# Nanobody swaps against an HTH cro/C1-type domain-containing protein

The starting design is a 124-residue nanobody that sits mainly against a helix of its target, an HTH cro/C1-type domain-containing protein. All structures and binding effects here come from computation, not experiment.

Target: MGQGTLLFRASLGAVLRAERMRQSMTLRDLSARARVSLGYISEIERGQKEASSELLAALCEALDLPLSSVLRDVSDHVETQELALLPVPGLVERDLRAGDGDVVASAA

Starting design: QVQLVESGGGLVQPGGSLRLSCAASGFTDDSYLLAWFRQAPGKEREGVSWLSGDGLFTTYVDSVKDRFTISRHNANNTVYLQMNMLKPEDTAIYYCAARERRQRTLRISSFKYWGQGTQVTVSS

Structure prediction before any mutation:
């Protein structure tokens, strides 16, 4: 299932768009600052293209944001989407993910 | 400590609208994910809508998508659920709930704070 891959691409796009709009920047403004084509940024914002690590770094710099802040926002967006995907008929508590991926944490 | 109080429920005809409010106290920042749940008579409680702690991201269960809107008004620390085009199947007690952001597991029990609920009845 490609649910996580689709969620990440869409979430990153939404975060970058929300931040650009919060700063009252047009796509043209961001394109000029990041030196990335306007069309490419537009496709990333709509979740239609992957952003390479280099491109993501350039966009963060152009938005004057640390990469860590962007990643935290992406995590928050993904979390809302994942919560909405929990099984509806079962209010039965279920751990859909083992801890933080640490085997020691799951043993506790 | 977080406390949540819902209001705005009532009786409405099909196709009508209501706005639910969730007054929150004890929030000092954007560290909580906020959600609306509902429970119809004889049914299990189900999620309806989710709002990220910073208010930037919203998600809805498919059955209410494009009809319901969740929002947060920081000045009065209140979360709203605007419900439009209401249907009889929307009849339920609606609960506001909060969980800390970035919980390590996806479980309903991670919602530690719950309101008392407000009744919404949609009937002709």
């Amino acid at each position: 299932m490609g649910q996580g891959t689709l969620l990440f691409r869409a979430s990153l796009g939404a975060v970058l768009r929300a931040e650009r709009m919060r700063q009252s920047m047009t796509l043209r403004d961001l394109s000029a600052r990041a030196r990335v084509s306007l069309g490419y940024i537009s496709e990333i914002e709509r979740g239609q293209k992957e952003a390479s690590s280099e491109l993501l770094a350039a966009l963060c710099e152009a938005l004057d944001l640390p990469l860590s802040s962007v990643l935290r926002d992406v995590s928050d967006h993904v979390e809302t989407q994942e919560l909405a995907l929990l099984p509806v008929p079962g209010l039965v508590e279920r751990d859909l993910r083992a801890g933080d991926g640490d085997v020691v944490a799951s043993a506790a | 400590q977080v406390q949540l109080v819902e209001s705005g429920g009532g009786l409405v005809q099909p196709g009508g609208s209501l706005r639910l409010s969730c007054a929150a106290s004890g929030f000092t920042d954007d560290s909580y994910l906020l959600a609306w749940f509902r429970q119809a008579p004889g049914k299990e409680r189900e999620g309806v809508s989710w709002l990220s702690g910073d208010g930037l991201f919203t998600t809805y269960v498919d059955s209410v998508k494009d009809r319901f809107t969740i929002s947060r008004h920081n000045a009065n620390n209140t979360v709203y659920l605007q419900m439009n085009m209401l249907k009889p199947e929307d009849t339920a007690i609606y609960y506001c709930a909060a969980r800390e952001r970035r919980q390590r597991t996806l479980r309903i029990s991670s919602f530690k704070y719950w309101g008392q609920g407000t009744q919404v009845t949609v009937s002709s």

Numbering is sequential along each chain and follows no antibody scheme. The target helix is acidic at Asp73, Asp76 and Glu79, then turns hydrophobic at Leu83 and Ala84 before leading into a loop. The binder's CDR2 lies along the helix, while CDR3 supplies salt bridges and joins CDR1 in surrounding target Leu83. Each mutant is compared with the incumbent, the best design so far.

## 1. Trp50 and Ser52

The binder takes leucine in place of Trp50, which rests on target Leu83 and Ala84, and lysine in place of Ser52, which grazes target Asp76 and Thr80. This mutant is predicted to stick less well than the incumbent. It cannot be placed reliably, but losing the broad indole ring is a plausible cause.

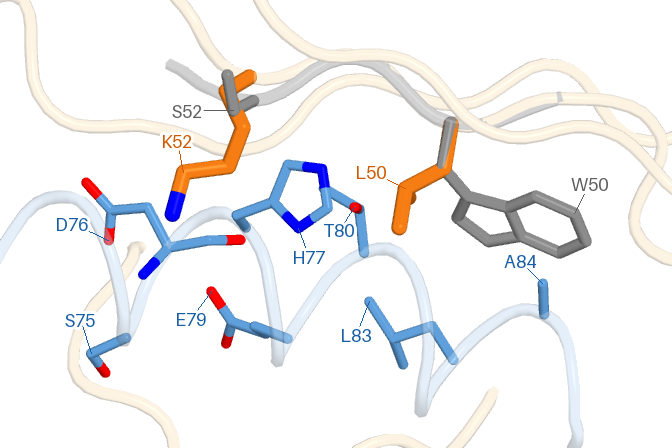
Leu50 and Lys52 near target Asp76, Thr80 and Leu83, with old side chains gray, new ones orange and target residues blue. Throughout, dashed lines are the polar contacts of just the one model drawn; the text follows the consensus of the predictions, so the two can differ.

## 2. Leu106 and Phe111

The swaps are phenylalanine in place of Leu106 and leucine in place of Phe111. Both old residues touch target Leu83, and Leu106 also meets target Glu82. In this mutant, the modelled hold is weaker. No dependable structure emerges, though the result suggests that shape matters here as well as hydrophobicity.

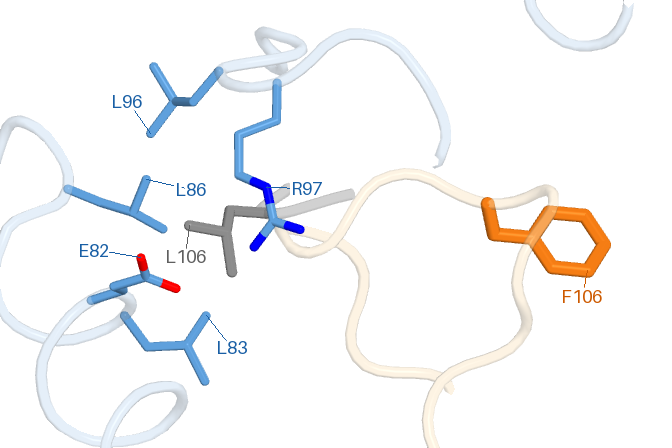
Phenylalanine in place of Leu106, near target Glu82, Leu83 and Leu86.

## 3. Phe57

Glutamine goes in place of Phe57, whose ring lies against target Val15, Asp73 and His77. With this swap, binding is expected to weaken. The new contacts are uncertain, but a flexible polar amide probably replaces the ring's packing poorly.

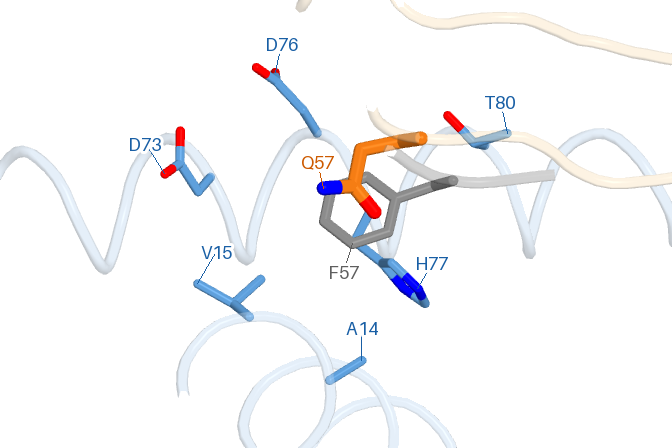
Glutamine in place of Phe57, near target Val15, Asp73 and His77.

## 4. Leu51 and Arg102

This mutant has isoleucine in place of Leu51, which makes no lasting contact, and glycine in place of Arg102. The arginine forms a salt bridge with target Asp76 and a backbone hydrogen bond to target Glu79, but lies against the target's like-charged Arg72. The prediction is that binding stays about the same, so the incumbent remains.

The binder shifts, Gly102 only brushes target Glu79, and binder Arg101 moves against target Arg72. The side chain at 102 appears dispensable.

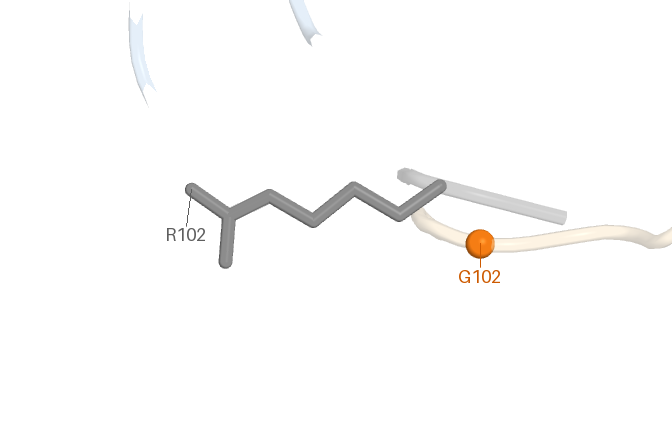
Glycine in place of Arg102, with no target residue close enough to draw.

## 5. Leu33, Trp50 and Arg107

The swaps are histidine in place of Leu33, leucine in place of Trp50 and aspartate in place of Arg107. Leu33 and Trp50 both touch target Leu83, while Arg107 lies along target Glu93, Arg94 and Asp95. The binder bearing them is predicted to stick worse than the incumbent. Its placement is unresolved, and either poorer hydrophobic cover or an added acid near acids could be responsible.

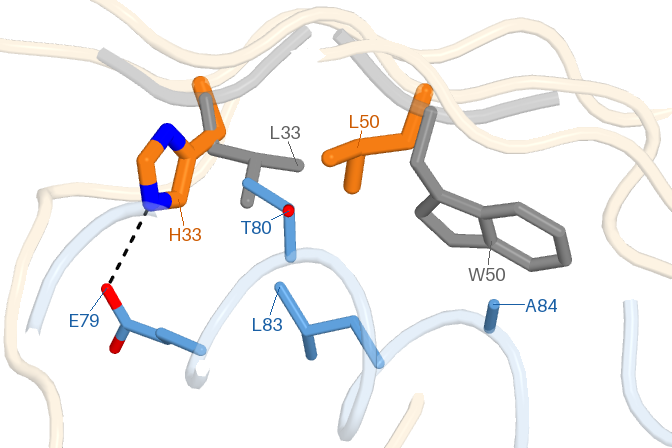
His33 and Leu50 near target Glu79, Leu83 and Ala84.

## 6. Ser52 and Thr59

Lysine goes in place of the lightly engaged Ser52, and histidine in place of Thr59, which hydrogen-bonds to target Thr80 and Gln81. The mutant's computed hold is weaker. There is no trustworthy geometry to inspect, but larger side chains may crowd the helix and break the threonine's bonds.

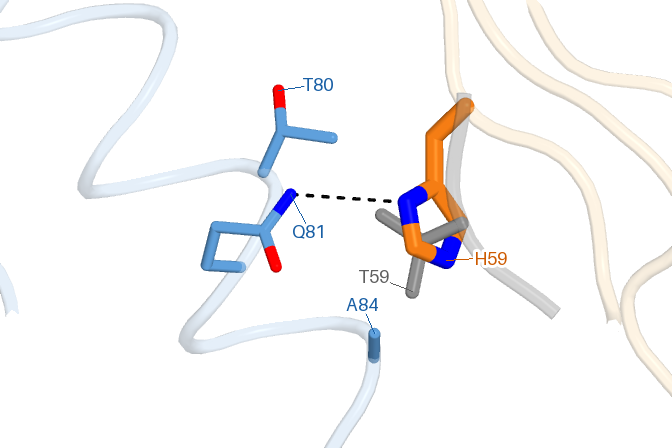
Histidine in place of Thr59, near target Thr80, Gln81 and Ala84.

## 7. Leu106 and Phe111

Two neighbors of target Leu83 change, with valine in place of Leu106 and leucine in place of Phe111. If both are introduced, binding is predicted to weaken. The complex is poorly defined, though two smaller side chains would plausibly leave that target leucine less covered.

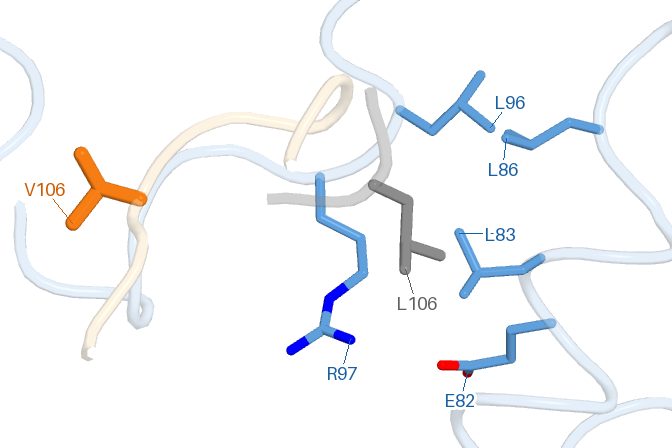
Valine in place of Leu106, near target Glu82, Leu83 and Leu86.

## 8. Arg104 and Phe111

This mutant carries asparagine in place of Arg104, which has no consistent partner, and alanine in place of Phe111, which touches target Leu83. The expectation is that these swaps weaken binding. New contacts cannot be assigned, but losing the ring seems the likelier cause.

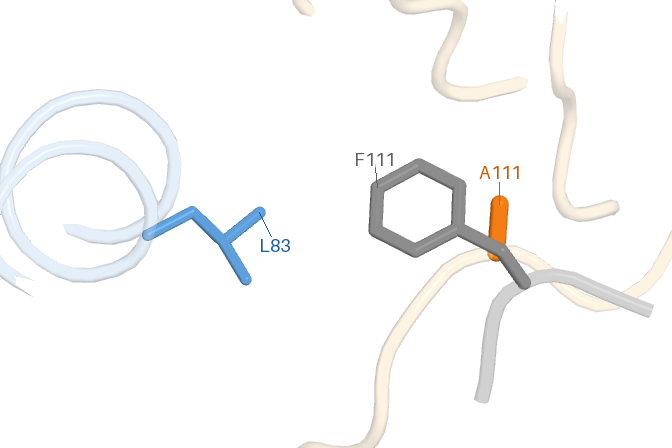
Alanine in place of Phe111, near target Leu83.

## 9. Phe57

Leucine goes in place of Phe57, the ring against target Val15, Asp73 and His77. The resulting binder is predicted to stick less well than the incumbent, and its position is uncertain. Since leucine and glutamine both lose ground, the site probably prefers a flat aromatic face.

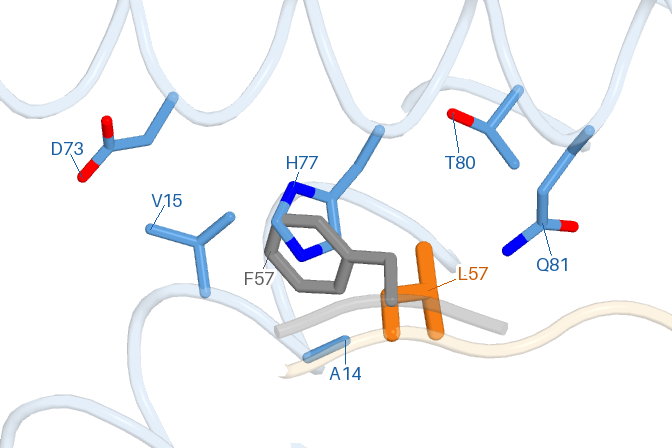
Leucine in place of Phe57, near target Val15, Asp73 and His77.

## 10. Leu106 and Phe111

The swaps are tryptophan in place of Leu106 and isoleucine in place of Phe111, both contacts of target Leu83. Here the modelled hold is weaker, with no clear binding arrangement. Extra bulk at 106 apparently cannot offset losing the ring at 111, although neither swap is tested alone.

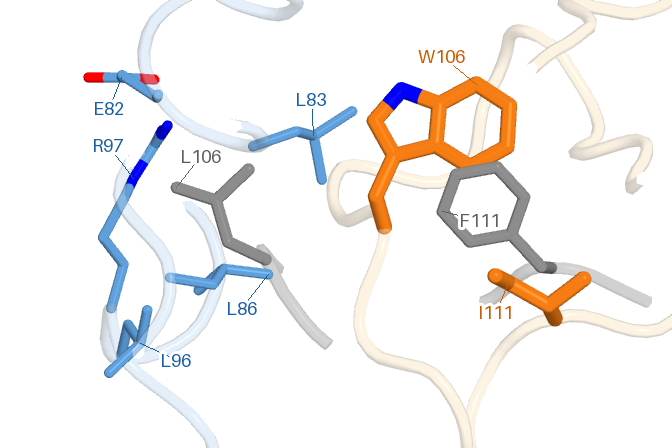
Trp106 and Ile111 near target Glu82, Leu83 and Leu86.

## 11. Trp50, Ser52 and Arg101

This mutant has leucine in place of Trp50, phenylalanine in place of Ser52 and alanine in place of Arg101. Trp50 covers target Leu83, Ser52 skims target Asp76, and Arg101 forms a salt bridge with that aspartate. With all three swaps, binding is expected to weaken. Without a reliable structure, lost packing, crowding and lost charge pairing are all candidate causes.

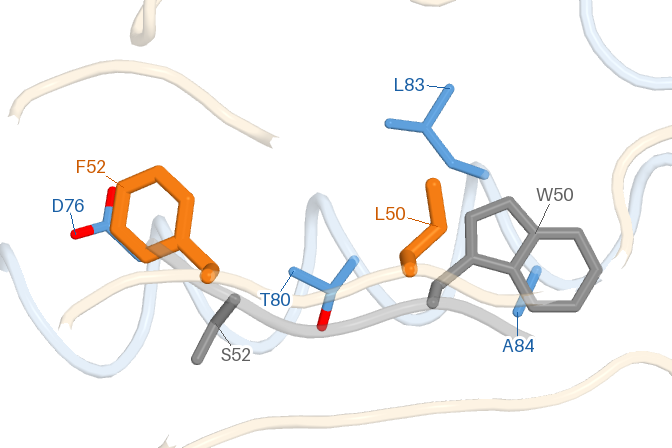
Leu50 and Phe52 near target Asp76, Thr80 and Leu83.

## 12. Leu33

Valine goes in place of Leu33, which leans on target Glu79 and Leu83. The prediction is that this strengthens binding, and the mutant becomes the incumbent. The binder shifts, and Val33 keeps only the contact with target Leu83. The shorter side chain may let the interface settle better, but the contacts alone do not explain the gain.

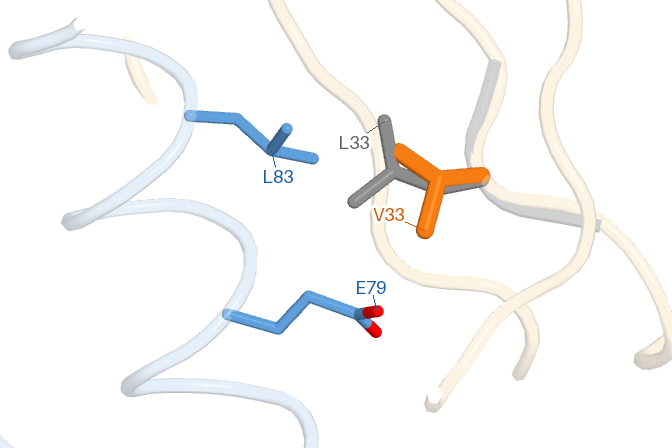
Valine in place of Leu33, near target Glu79 and Leu83.

## 13. Phe57 and Arg102

The swaps are tryptophan in place of Phe57, now touching target Val15, Asp73, Asp76 and His77, and tyrosine in place of Arg102, which pairs with target Asp76. This binder is predicted to stick about as well as the incumbent and is not kept.

Trp57 trades target Asp73 for target Ala14, and Tyr102 hydrogen-bonds to target Asp76. Each may be a fair substitute, or their effects may cancel.

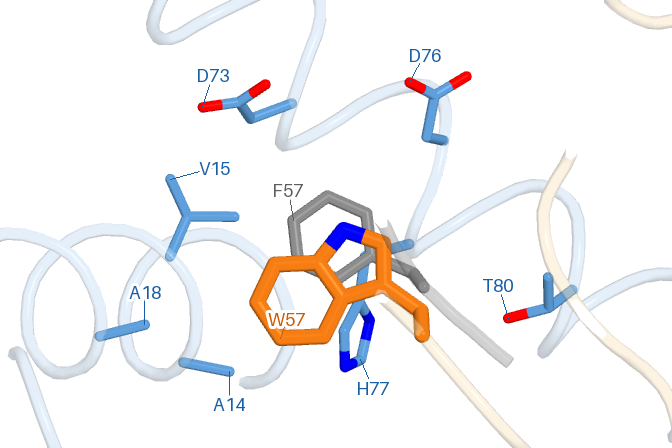
Tryptophan in place of Phe57, near target Ala14, Val15 and His77.

## 14. Asp54 and Ile108

Asparagine goes in place of Asp54, which sits close to target Asp73 and Asp76, and tyrosine in place of Ile108, which just reaches target Leu86 and Leu91. In this mutant the computed hold is stronger, and both swaps are carried forward.

Asn54 hydrogen-bonds to both aspartates, probably turning repulsion into attraction. Tyr108 lies against Val88 and Pro89 of the target loop, while binder Thr59 loses touch with target Ala84. Either swap could supply the gain.

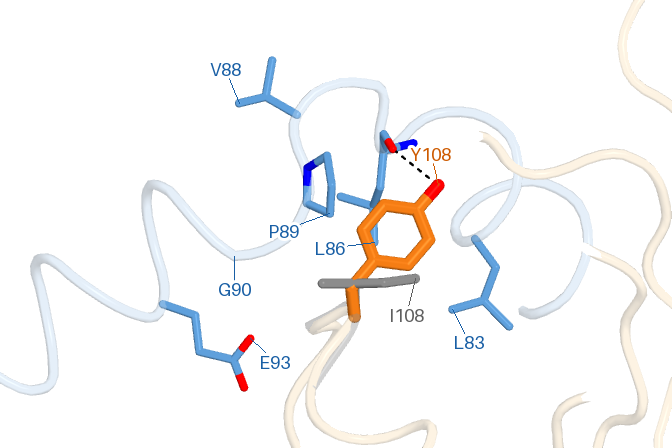
Tyrosine in place of Ile108, near target Leu86, Val88 and Pro89.

## 15. Ser52 and Ser110

This mutant carries tryptophan in place of Ser52, now resting against target Asp76, and threonine in place of Ser110, which has no regular contact. With these swaps, binding is predicted to weaken greatly, so the incumbent stands. No credible placement is found. Most likely an indole cannot fit where serine meets the helix.

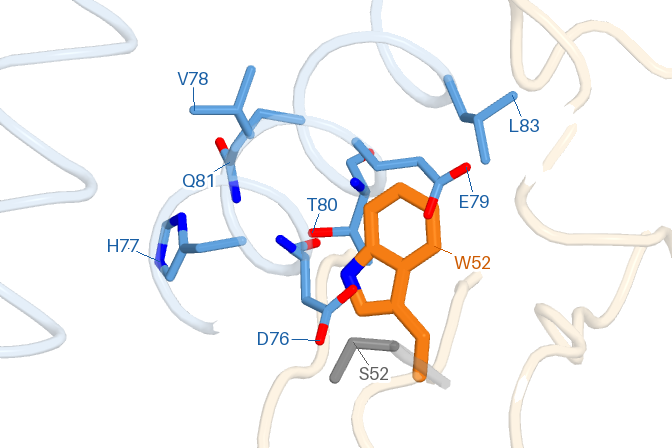
Tryptophan in place of Ser52, near target Asp76, Glu79 and Thr80.

## 16. Arg102 and Gln103

Tyrosine goes in place of Arg102, which contacts target Arg72, Asp76 and Glu79, and alanine in place of Gln103, which grazes target Glu79. The expectation is stronger binding, making this the new incumbent.

Tyr102 touches target Ser75, hydrogen-bonds to target Asp76 and keeps the backbone bond to target Glu79. Ala103 remains peripheral, and binder Tyr108 gains a hydrogen bond to the backbone of target Pro87. Less repulsion from target Arg72 may help, but mutants 4 and 13 also remove Arg102 without a gain, so the cause is unclear.

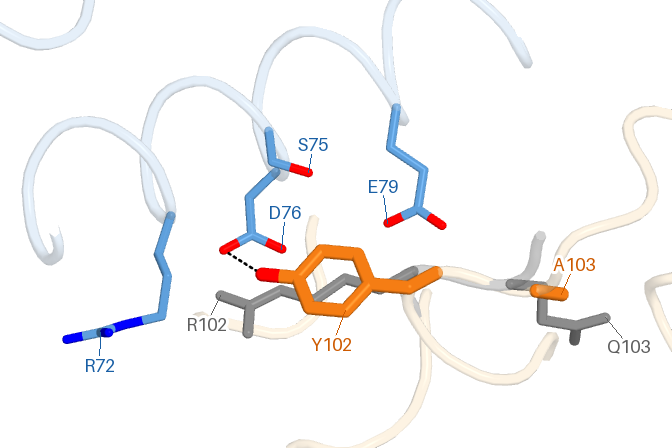
Tyr102 and Ala103 near target Arg72, Ser75, Asp76 and Glu79.

## 17. Leu34, Glu100 and Arg107

The swaps are methionine in place of Leu34, proline in place of Glu100 and serine in place of Arg107. Leu34 has no stable contact, Glu100 brushes target Glu79, and Arg107 now only skims target Leu86 and Glu93. The binder bearing them is predicted to stick about as well as the incumbent, which stays.

The new residues are similarly marginal, which probably explains the tie. Binder Arg99 gains packing against target Glu79, while Tyr108 loses its bond to target Pro87.

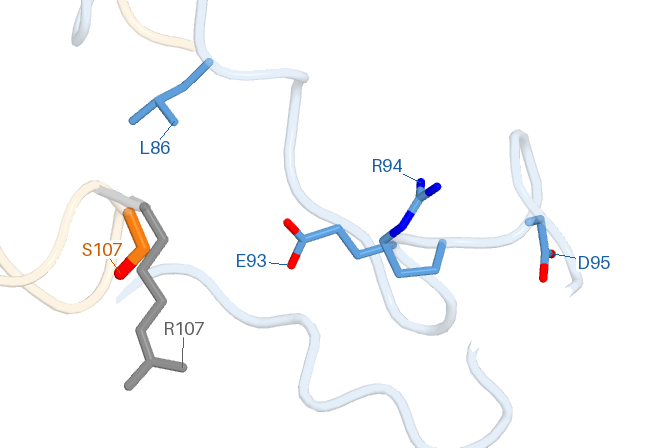
Serine in place of Arg107, near target Leu86 and Glu93.

## 18. Leu56, Glu100 and Tyr102

This mutant has lysine in place of Leu56, leucine in place of Glu100 and glycine in place of Tyr102. Leu56 and Glu100 lightly touch target Asp73 and Glu79 respectively, while the tyrosine engages target Ser75, Asp76 and Glu79. The modelled hold is stronger, and all three swaps are kept.

Lys56 forms a salt bridge with target Asp73, Leu100 grazes target Glu79, and Gly102 retains the backbone bond to that glutamate. Binder Tyr108 loses its bond to target Pro87. A better charge match to the acidic helix plausibly outweighs the lost contacts, though no swap is isolated.

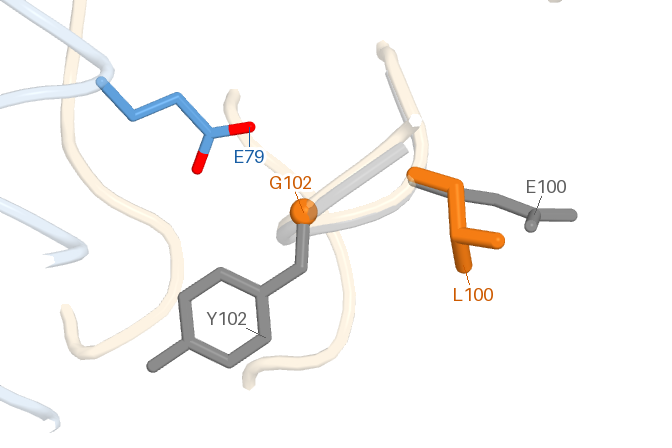
Gly102 and Leu100 near target Glu79.

## What the target wants

Mutant 18 is the best design overall: QVQLVESGGGLVQPGGSLRLSCAASGFTDDSYVLAWFRQAPGKEREGVSWLSGNGKFTTYVDSVKDRFTISRHNANNTVYLQMNMLKPEDTAIYYCAARLRGARTLRYSSFKYWGQGTQVTVSS

It differs from the start by Val33, Asn54, Lys56, Leu100, Gly102, Ala103 and Tyr108. Its predicted binding is far better, with moderate confidence in the modelled interface.

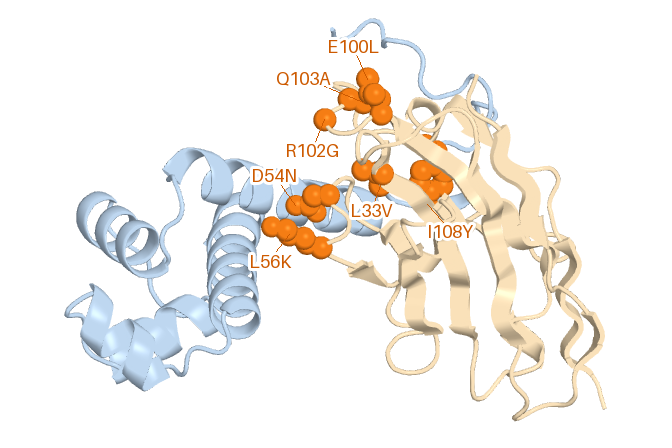
The final complex, with the target pale blue, the binder pale orange and side chains that differ from the start as orange spheres.

The predictions favor a hydrophobic collar around target Leu83, built from binder Val33, Trp50, Leu106 and Phe111, with Tyr108 extending onto the target loop. They also favor an aromatic ring at binder position 57 against target Val15 and His77, and a small hydrogen-bonding threonine at 59 for target Thr80 and Gln81.

Opposite target Asp73, Asp76 and Glu79, they favor neutral donors and positive charges: the binder's Asn54, Lys56, Arg99 and Arg101. At binder position 102, a backbone hydrogen bond appears sufficient.

In the binder, the predictions argue against bulk at 52, acids facing the acidic helix, and removing the rings at 50, 57 or 111. Of these warnings, only the one for 57 rests on single swaps.